Student: A tryptophan near the end of a helix marks this site on a neutral zinc metallopeptidase from Alphaproteobacteria. The target sequence is: MTRRFGTPPSPADFEALAHAAFARIPAPFAQHLEGITVHVEEFADEQTLREMEIEDPFQLTGLYHGRSMDIDSVWISGELPPRITLYRQPLLAEWCETEVALEDLVAHVVIHEVGHHFGLSDEDMHALEDGVR

The starting design, an 82-residue minibinder, is: SAELDRRYAPLYEAIEKMADGDERILELFDKLADAESVEEARRYLREAEEYIKRVLADKPKKKYVLIDAFWKVYARRQDDLQ

Predicted structure:
């Protein structure tokens, strides 16, 4: 049976959008992104949802994992790099219910996770978001 | 069934979200997930596609997301039936 219809944005499309968002982040914020990898999953697993105290899996669109920047350690050769996971189904659902371009939705999630986990102020978050637009 | 729901739970969650209260879509999910042959699964997939294209004609993003989810259910059911 052969599929003949267009497909929704794929996991690879989400990875590409996240990398595009990273590439637009200006200095000095860009220094906080070096080495961060991007992963795409359909939903957060049950353990992650429990740790975040989230019951509805559609409420978790992205998550930052890895070493805290407040350690002020340079990532030493051989250590696992930090990563951002995008959760595809929650993002698709939000995209379906709004008029927001997927590129903008993904960029906002990426920026928020990075800023939140690196301790950016609300002012710095606004500056970063404006610079990516 | 409960056992079947567990194996298809992520796809069911996605389909239920996109169905937005349309019980016919949920019924088609159950029929596809419970199909006893590849031919039966293919019939329910085709029926779901036709229904979704009709009822979501004016919502192309939701239409394609929901159809994609049904194709994934079909692929999994086809694999289970081998």
């Amino acid at each position: 049976m052969t599929r003949r219809f267009g497909t929704p944005p794929s996991p690879a499309d989400f990875e590409a959008l996240a990398h595009a968002a990273f590439a637009r982040i200006p200095a000095p914020f860009a220094q906080h992104l070096e080495g961060i990898t991007v992963h795409v999953e359909e939903f957060a697993d049950e353990q992650t949802l429990r740790e975040m105290e989230i019951e509805d899996p559609f409420q978790l669109t992205g998550l930052y994992h890895g070493r805290s920047m407040d350690i002020d350690s340079v990532w030493i050769s051989g250590e696992l790099p930090p990563r951002i996971t995008l959760y595809r189904q929650p993002l698709l659902a939000e995209w379906c219910e709004t008029e927001v371009a997927l590129e903008d939705l993904v960029a906002h999630v990426v920026i928020h996770e990075v800023g939140h986990h690196f301790g950016l102020s609300d002012e710095d978050m606004h500056a970063l978001e404006d610079g990516v637009r | 069934s409960a056992e079947l729901d567990r194996r298809y739970a992520p796809l069911y969650e996605a389909i239920e979200k996109m169905a937005d209260g349309d019980e016919r879509i949920l019924e088609l999910f159950d029929k596809l997930a419970d199909a006893e042959s590849v031919e039966e699964a293919r019939r329910y997939l085709r029926e779901a596609e036709e229904y979704i294209k009709r009822v979501l004609a004016d919502k192309p993003k939701k239409k394609y997301v929901l159809i994609d989810a049904f194709w994934k259910v079909y692929a999994r059911r086809q694999d289970d039936l081998q």

Tutor: Every structure and binding effect here is a computational prediction, not a measurement. All mutations are in the binder.

Student: K17 in helix 1 rests against target F58 and A93, and W71 in helix 4 covers target M1, T2 and R3. Classify K17E with W71K as affinity-enhancing, affinity-reducing or neutral.

Tutor: Strongly affinity-reducing, by prediction. No reliable complex emerges. Reversing a charge and removing a broad ring could each hurt, and this design cannot separate them.

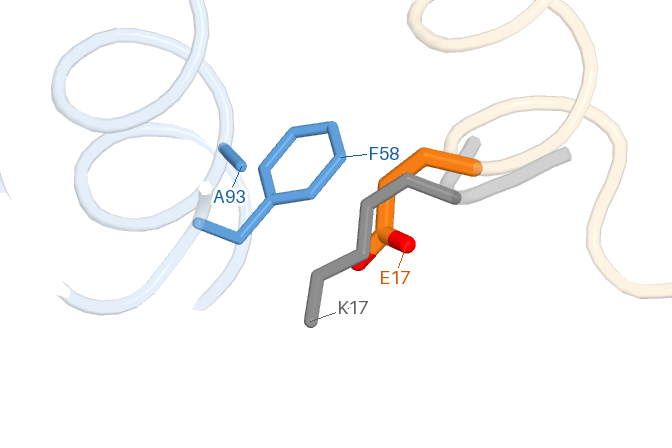
K17E beside target F58 and A93, with the old side chain gray, the new one orange and target residues blue. Dashes in these pictures mark polar contacts in a single prediction; only those that persist from model to model count as bonds in the text.

Student: K61 in helix 4 lies against target W95 and C96 and hydrogen-bonds to the backbone of W95 and T98. True or false: K61V would boost affinity.

Tutor: False; predicted affinity drops sharply, and the binder's placement becomes uncertain. Valine is probably too short to reach this helix end, and its side chain cannot hydrogen-bond.

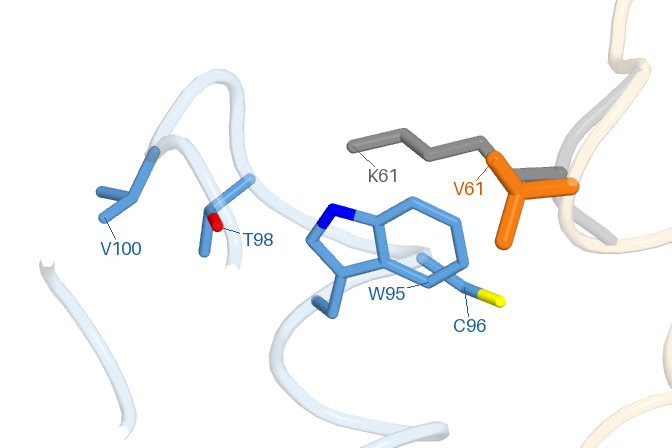
K61V overlaid on the earlier pose, near target W95, C96 and T98.

Student: I67 in helix 4 only grazes target R3. Is I67S tolerated without loss of affinity?

Tutor: No, a large loss is predicted, with no dependable pose. So faint a contact hardly explains that; isoleucine may instead support the binder's own fold.

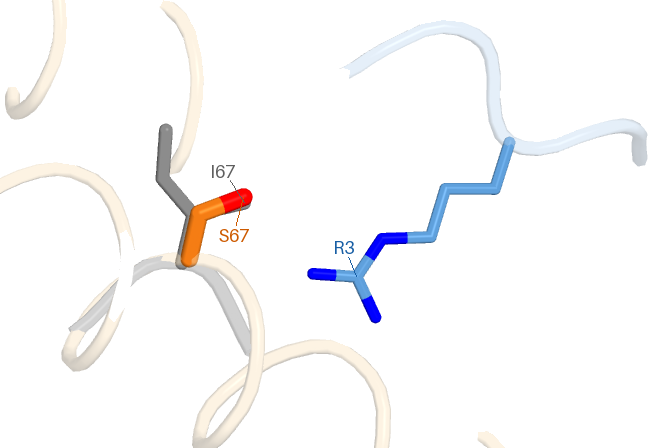
I67S overlaid on the earlier pose, near target R3.

Student: True or false: relative to the working design, still the original, W71A would favor binding. It removes the ring lying on target M1, T2 and R3.

Tutor: False; it is expected to disfavor binding heavily. The binder finds no clear position, plausibly because a methyl group cannot cover the target's N-terminus as tryptophan does.

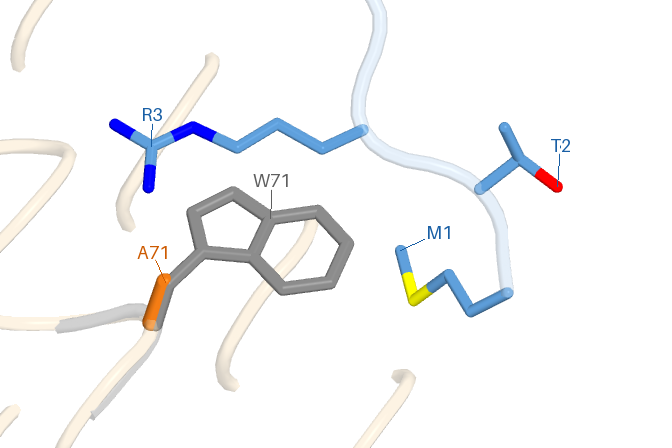
W71A overlaid on the earlier pose, near target M1, T2 and R3.

Student: W71E replaces that same ring, and K53M changes a helix 3 residue touching target F5. Tell me whether the pair affects binding.

Tutor: It doesn't appear to in the prediction, so neither is kept. M53 still meets target F5, E71 brushes it, and binder E49 joins them. Binder L45 loses target M1, and binder D68 loses its salt bridge to target R3. Packing around F5 may offset those losses.

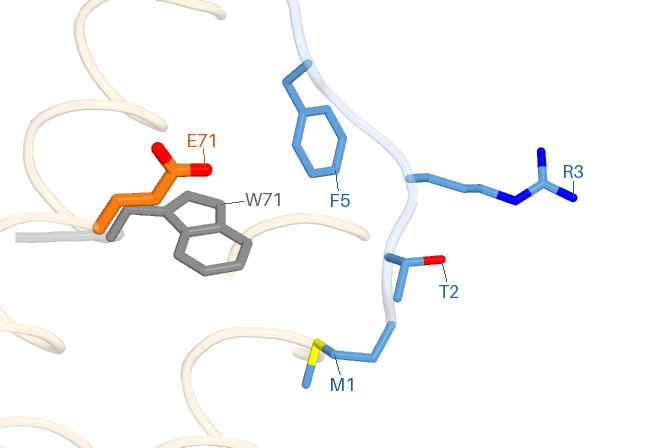
W71E with target M1, T2, R3 and F5.

Student: E13 in helix 1 leans on target F43. How would you classify E13L?

Tutor: Strongly affinity-enhancing, as modelled, and this becomes the working design. L13 keeps the F43 contact, though binder K53 leaves target F5. Leucine likely suits the aromatic ring better than a carboxylate, which is costly to shield from water.

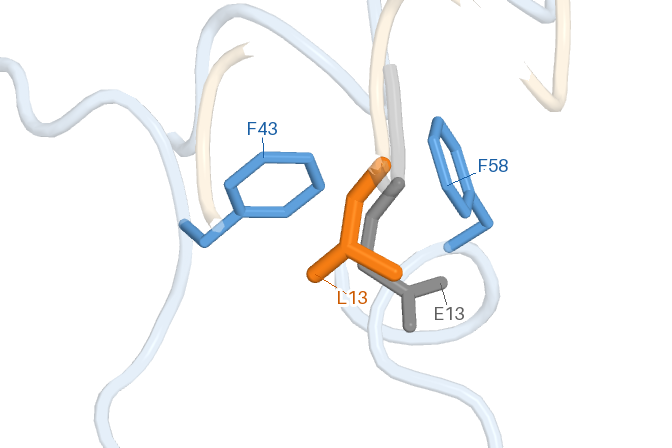
E13L with target F43 and F58.

Student: Back to K61, with its hydrogen bonds to the target backbone. True or false: K61L would raise affinity.

Tutor: False; computed affinity goes down. L61 touches target W95, C96 and E99, and binder K53 regains target F5, but the hydrogen bonds vanish. Greasy contact apparently cannot replace them.

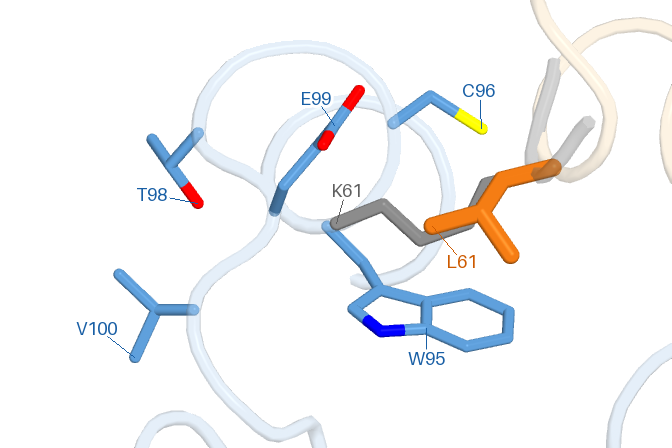
K61L with target W95, C96, T98 and E99.

Student: Q78 in helix 4 has no lasting contact with the target. Is Q78A tolerated?

Tutor: Yes, with predicted affinity about unchanged, though it isn't carried forward. Binder K53 again picks up target F5, but A78 stays off the target, which probably explains the indifference.

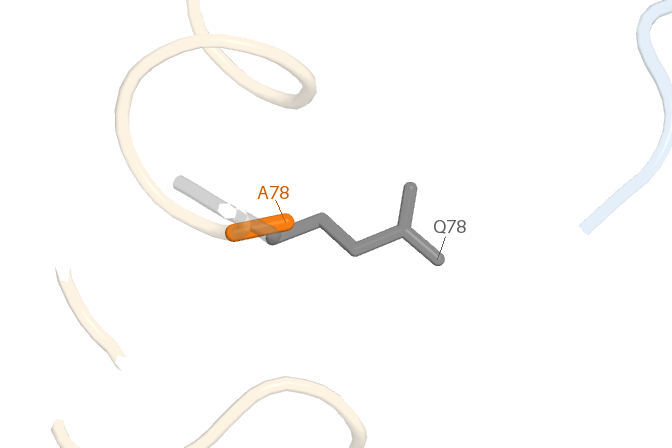
Q78A, with no target residue close enough to draw.

Student: E49 in helix 3 also lacks a steady target partner. True or false: relative to the working design, E49D would favor binding.

Tutor: False; it is predicted to disfavor binding. D49 makes no steady contact either, so contacts don't explain it. Aspartate's poorer fit in helices is one possibility.

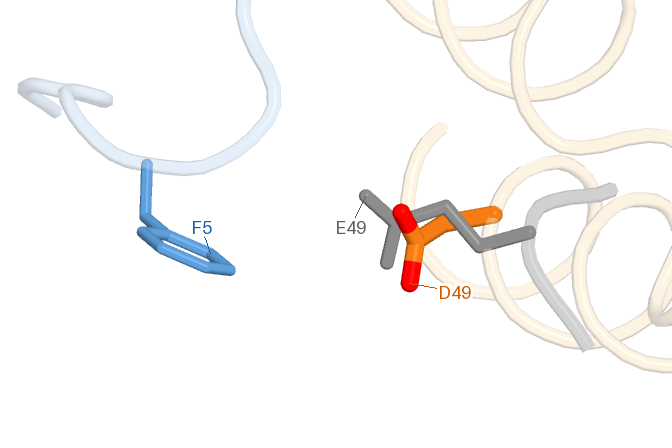
E49D with target F5.

Student: D68 in helix 4 sits against target P8 and forms a salt bridge with target R3, while binder K17 meets target F58 and A93. Tell me whether K17R with D68G affects binding.

Tutor: It seems to: modelled binding weakens greatly, leaving no trustworthy pose. Glycine forfeits the salt bridge and may loosen the helix, but the arginine could share the blame.

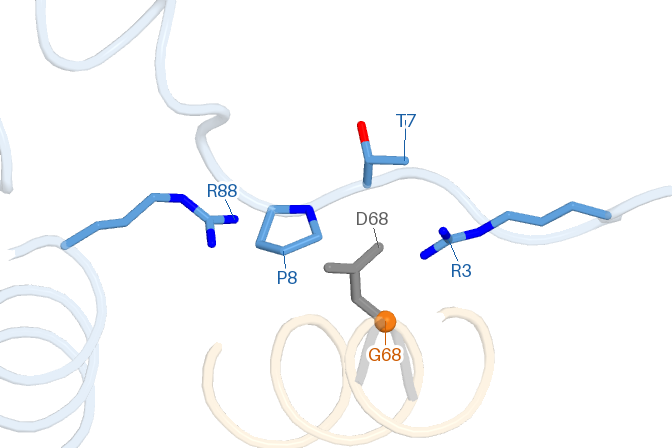
D68G overlaid on the earlier pose, near target R3, P8 and R88.

Student: Classify K61N with I67M. The lysine holds the target backbone at W95 and T98, and the isoleucine currently has no stable target contact.

Tutor: Neutral, by prediction, so the working design stands. N61 keeps only packing against target W95, and binder A14 loses target Q89. Meanwhile, binder M67 and E49 reach target F5, binder Y74 reaches target M1, and binder R46 nears the like-charged target R4. The added packing may compensate for the lost hydrogen bonds.

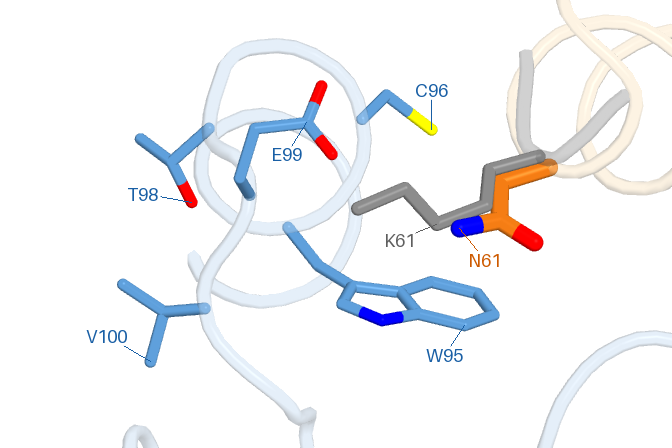
K61N with target W95, C96 and T98.

Student: Binder L13 rests on target F43. True or false: L13V would boost affinity.

Tutor: False; expected affinity falls. V13 touches both F43 and F58 on the target, yet binder L45 and W71 lose target M1. The shorter, branched side chain may shift how the binder sits.

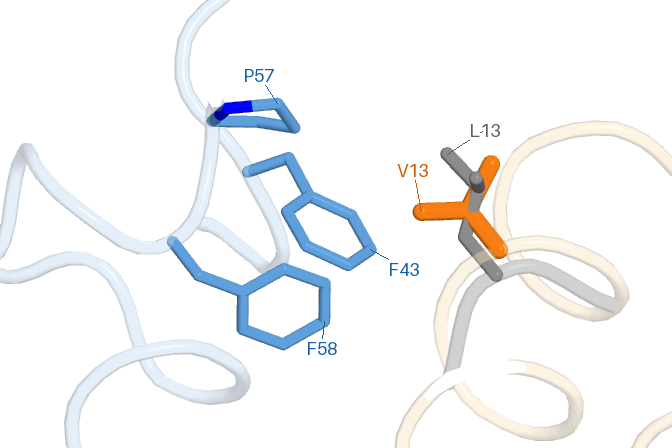
L13V with target F43, P57 and F58.

Student: Y64 in helix 4 just skims target F5 and P8. Is Y64K tolerated without loss of affinity?

Tutor: No, predicted affinity falls steeply, and no convincing complex forms. A positive charge may be unwelcome near target R3.

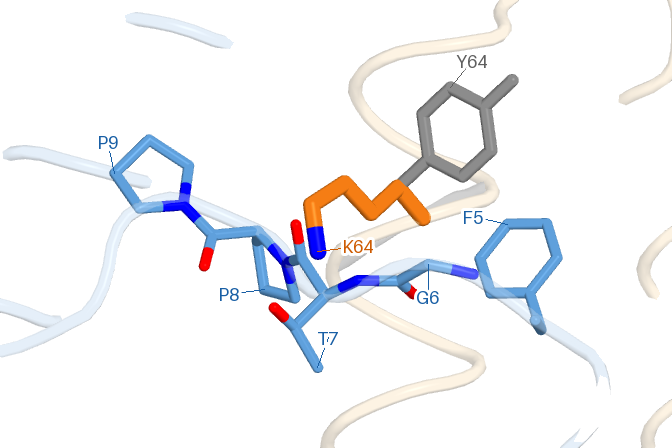
Y64K overlaid on the earlier pose, near target F5, G6 and P8.

Student: Y64N replaces that lightly touching tyrosine, and M18A trims a helix 1 residue lying against target A93 and C96. True or false: together they would favor binding.

Tutor: False; computed binding is much weaker, with the placement unresolved. Losing methionine's packing could be responsible, as could losing the ring.

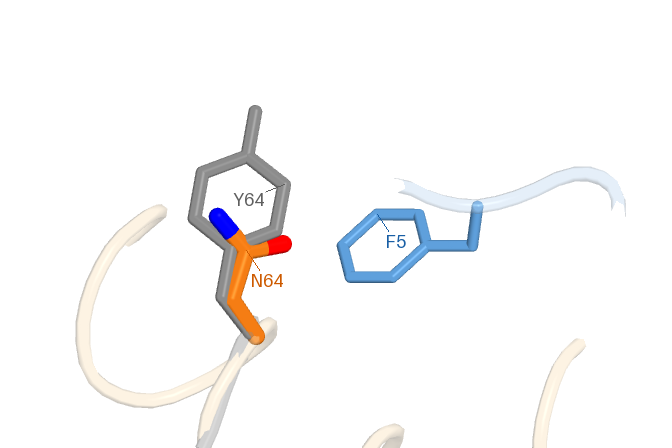
Y64N overlaid on the earlier pose, near target F5.

Student: Tell me whether Y64H alone, at that same light contact with target F5 and P8, affects binding.

Tutor: It seems to: predicted binding weakens severely, again without a settled pose. An aromatic ring is apparently not enough, though tyrosine's sparse contacts don't explain the size of the loss.

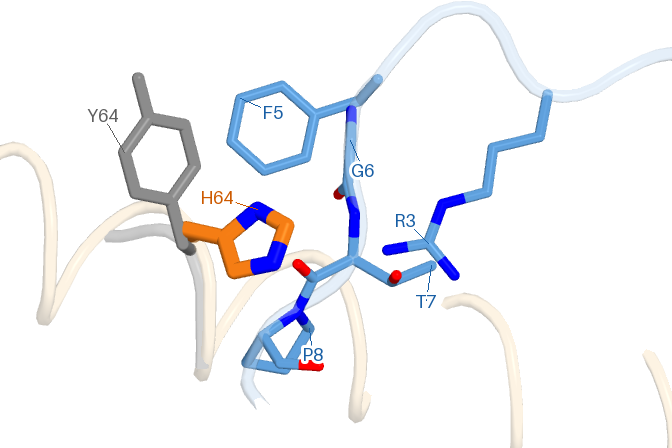
Y64H overlaid on the earlier pose, near target R3, F5 and P8.

Student: A14 in helix 1 touches target Q89, and binder Y64 still grazes target F5 and P8. Classify A14V with Y64D.

Tutor: Affinity-enhancing in the prediction, and both enter the working design. V14 keeps Q89 and adds target F43, D64 lightly touches target R3, G6 and P8, and binder E49 and K53 settle against target F5. Valine may fill out the hydrophobic patch, and aspartate may suit the nearby arginine, but neither can be credited alone.

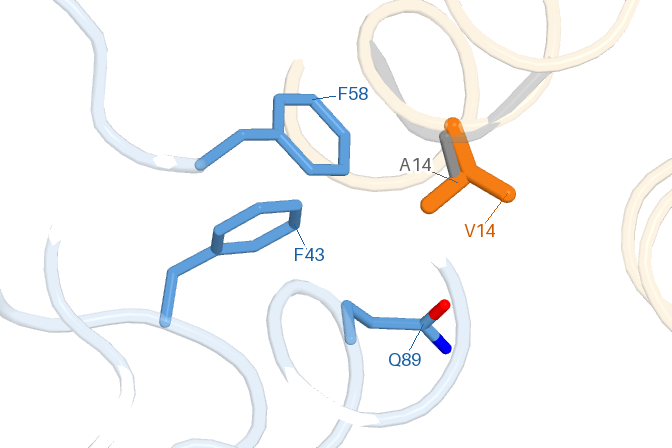
A14V with target F43, F58 and Q89.

Student: Binder K17 now lies on target F58, and R42 in helix 3 on target M1. True or false: K17I with R42K would boost affinity.

Tutor: False; modelled affinity plunges, and no pose is credible. Isoleucine may lack lysine's reach or charge, or K42 may cover M1 less well; the two effects are entangled.

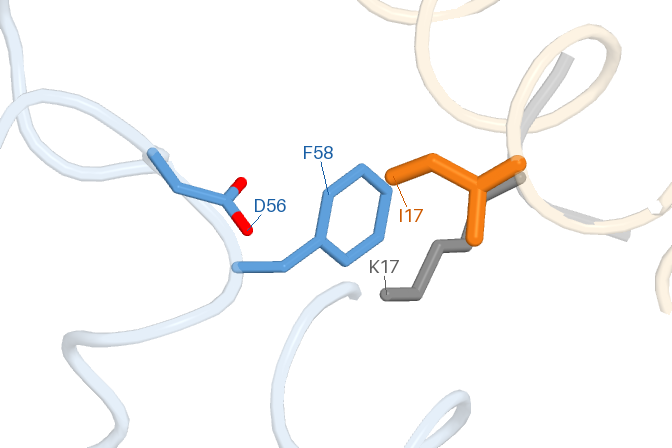
K17I overlaid on the earlier pose, near target D56 and F58.

Student: In helix 4, K62 forms a salt bridge with target E97, while V73 has no regular target contact. Is K62R with V73T tolerated?

Tutor: Yes, predicted affinity stays about level, and neither is adopted. R62 loses the salt bridge and merely brushes target C96, while T73 stays clear of the target. That bridge may contribute little.

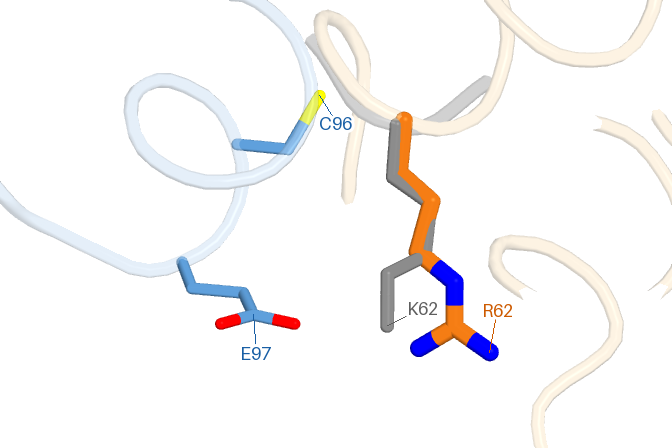
K62R with target C96 and E97.

Student: Which design comes out best overall?

Tutor: The one carrying E13L, A14V and Y64D, which has a confidently modelled interface and is predicted to bind far better than the start: SAELDRRYAPLYLVIEKMADGDERILELFDKLADAESVEEARRYLREAEEYIKRVLADKPKKKDVLIDAFWKVYARRQDDLQ

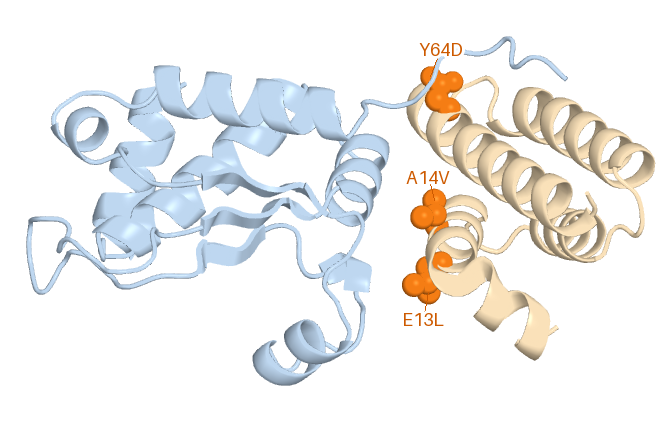
The final complex, with the target pale blue, the binder pale orange and the side chains changed by E13L, A14V and Y64D as orange spheres.

Student: So what does this target want from a binder?

Tutor: The predictions favor hydrophobic side chains on helix 1 facing target F43. Leucine at 13 gives the clearest gain, although V14 holds that contact in the final model. They also favor binder K61 bonding to the target backbone at W95 and T98, W71 covering the target's N-terminus, and D68 pairing with target R3. Binder K17, M18 and V65 pack against the target's helices, while E49, K53 and I67 gather around target F5.

They disfavor valine or leucine at 61, valine at 13, serine at 67, alanine at 71, aspartate at 49, and lysine or histidine at 64, where aspartate does well alongside V14. The case for keeping K17, M18, R42 and D68 rests on paired mutations. Replacing K61 or W71 breaks even only with a second mutation and new packing on target F5, so the predictions favor keeping both.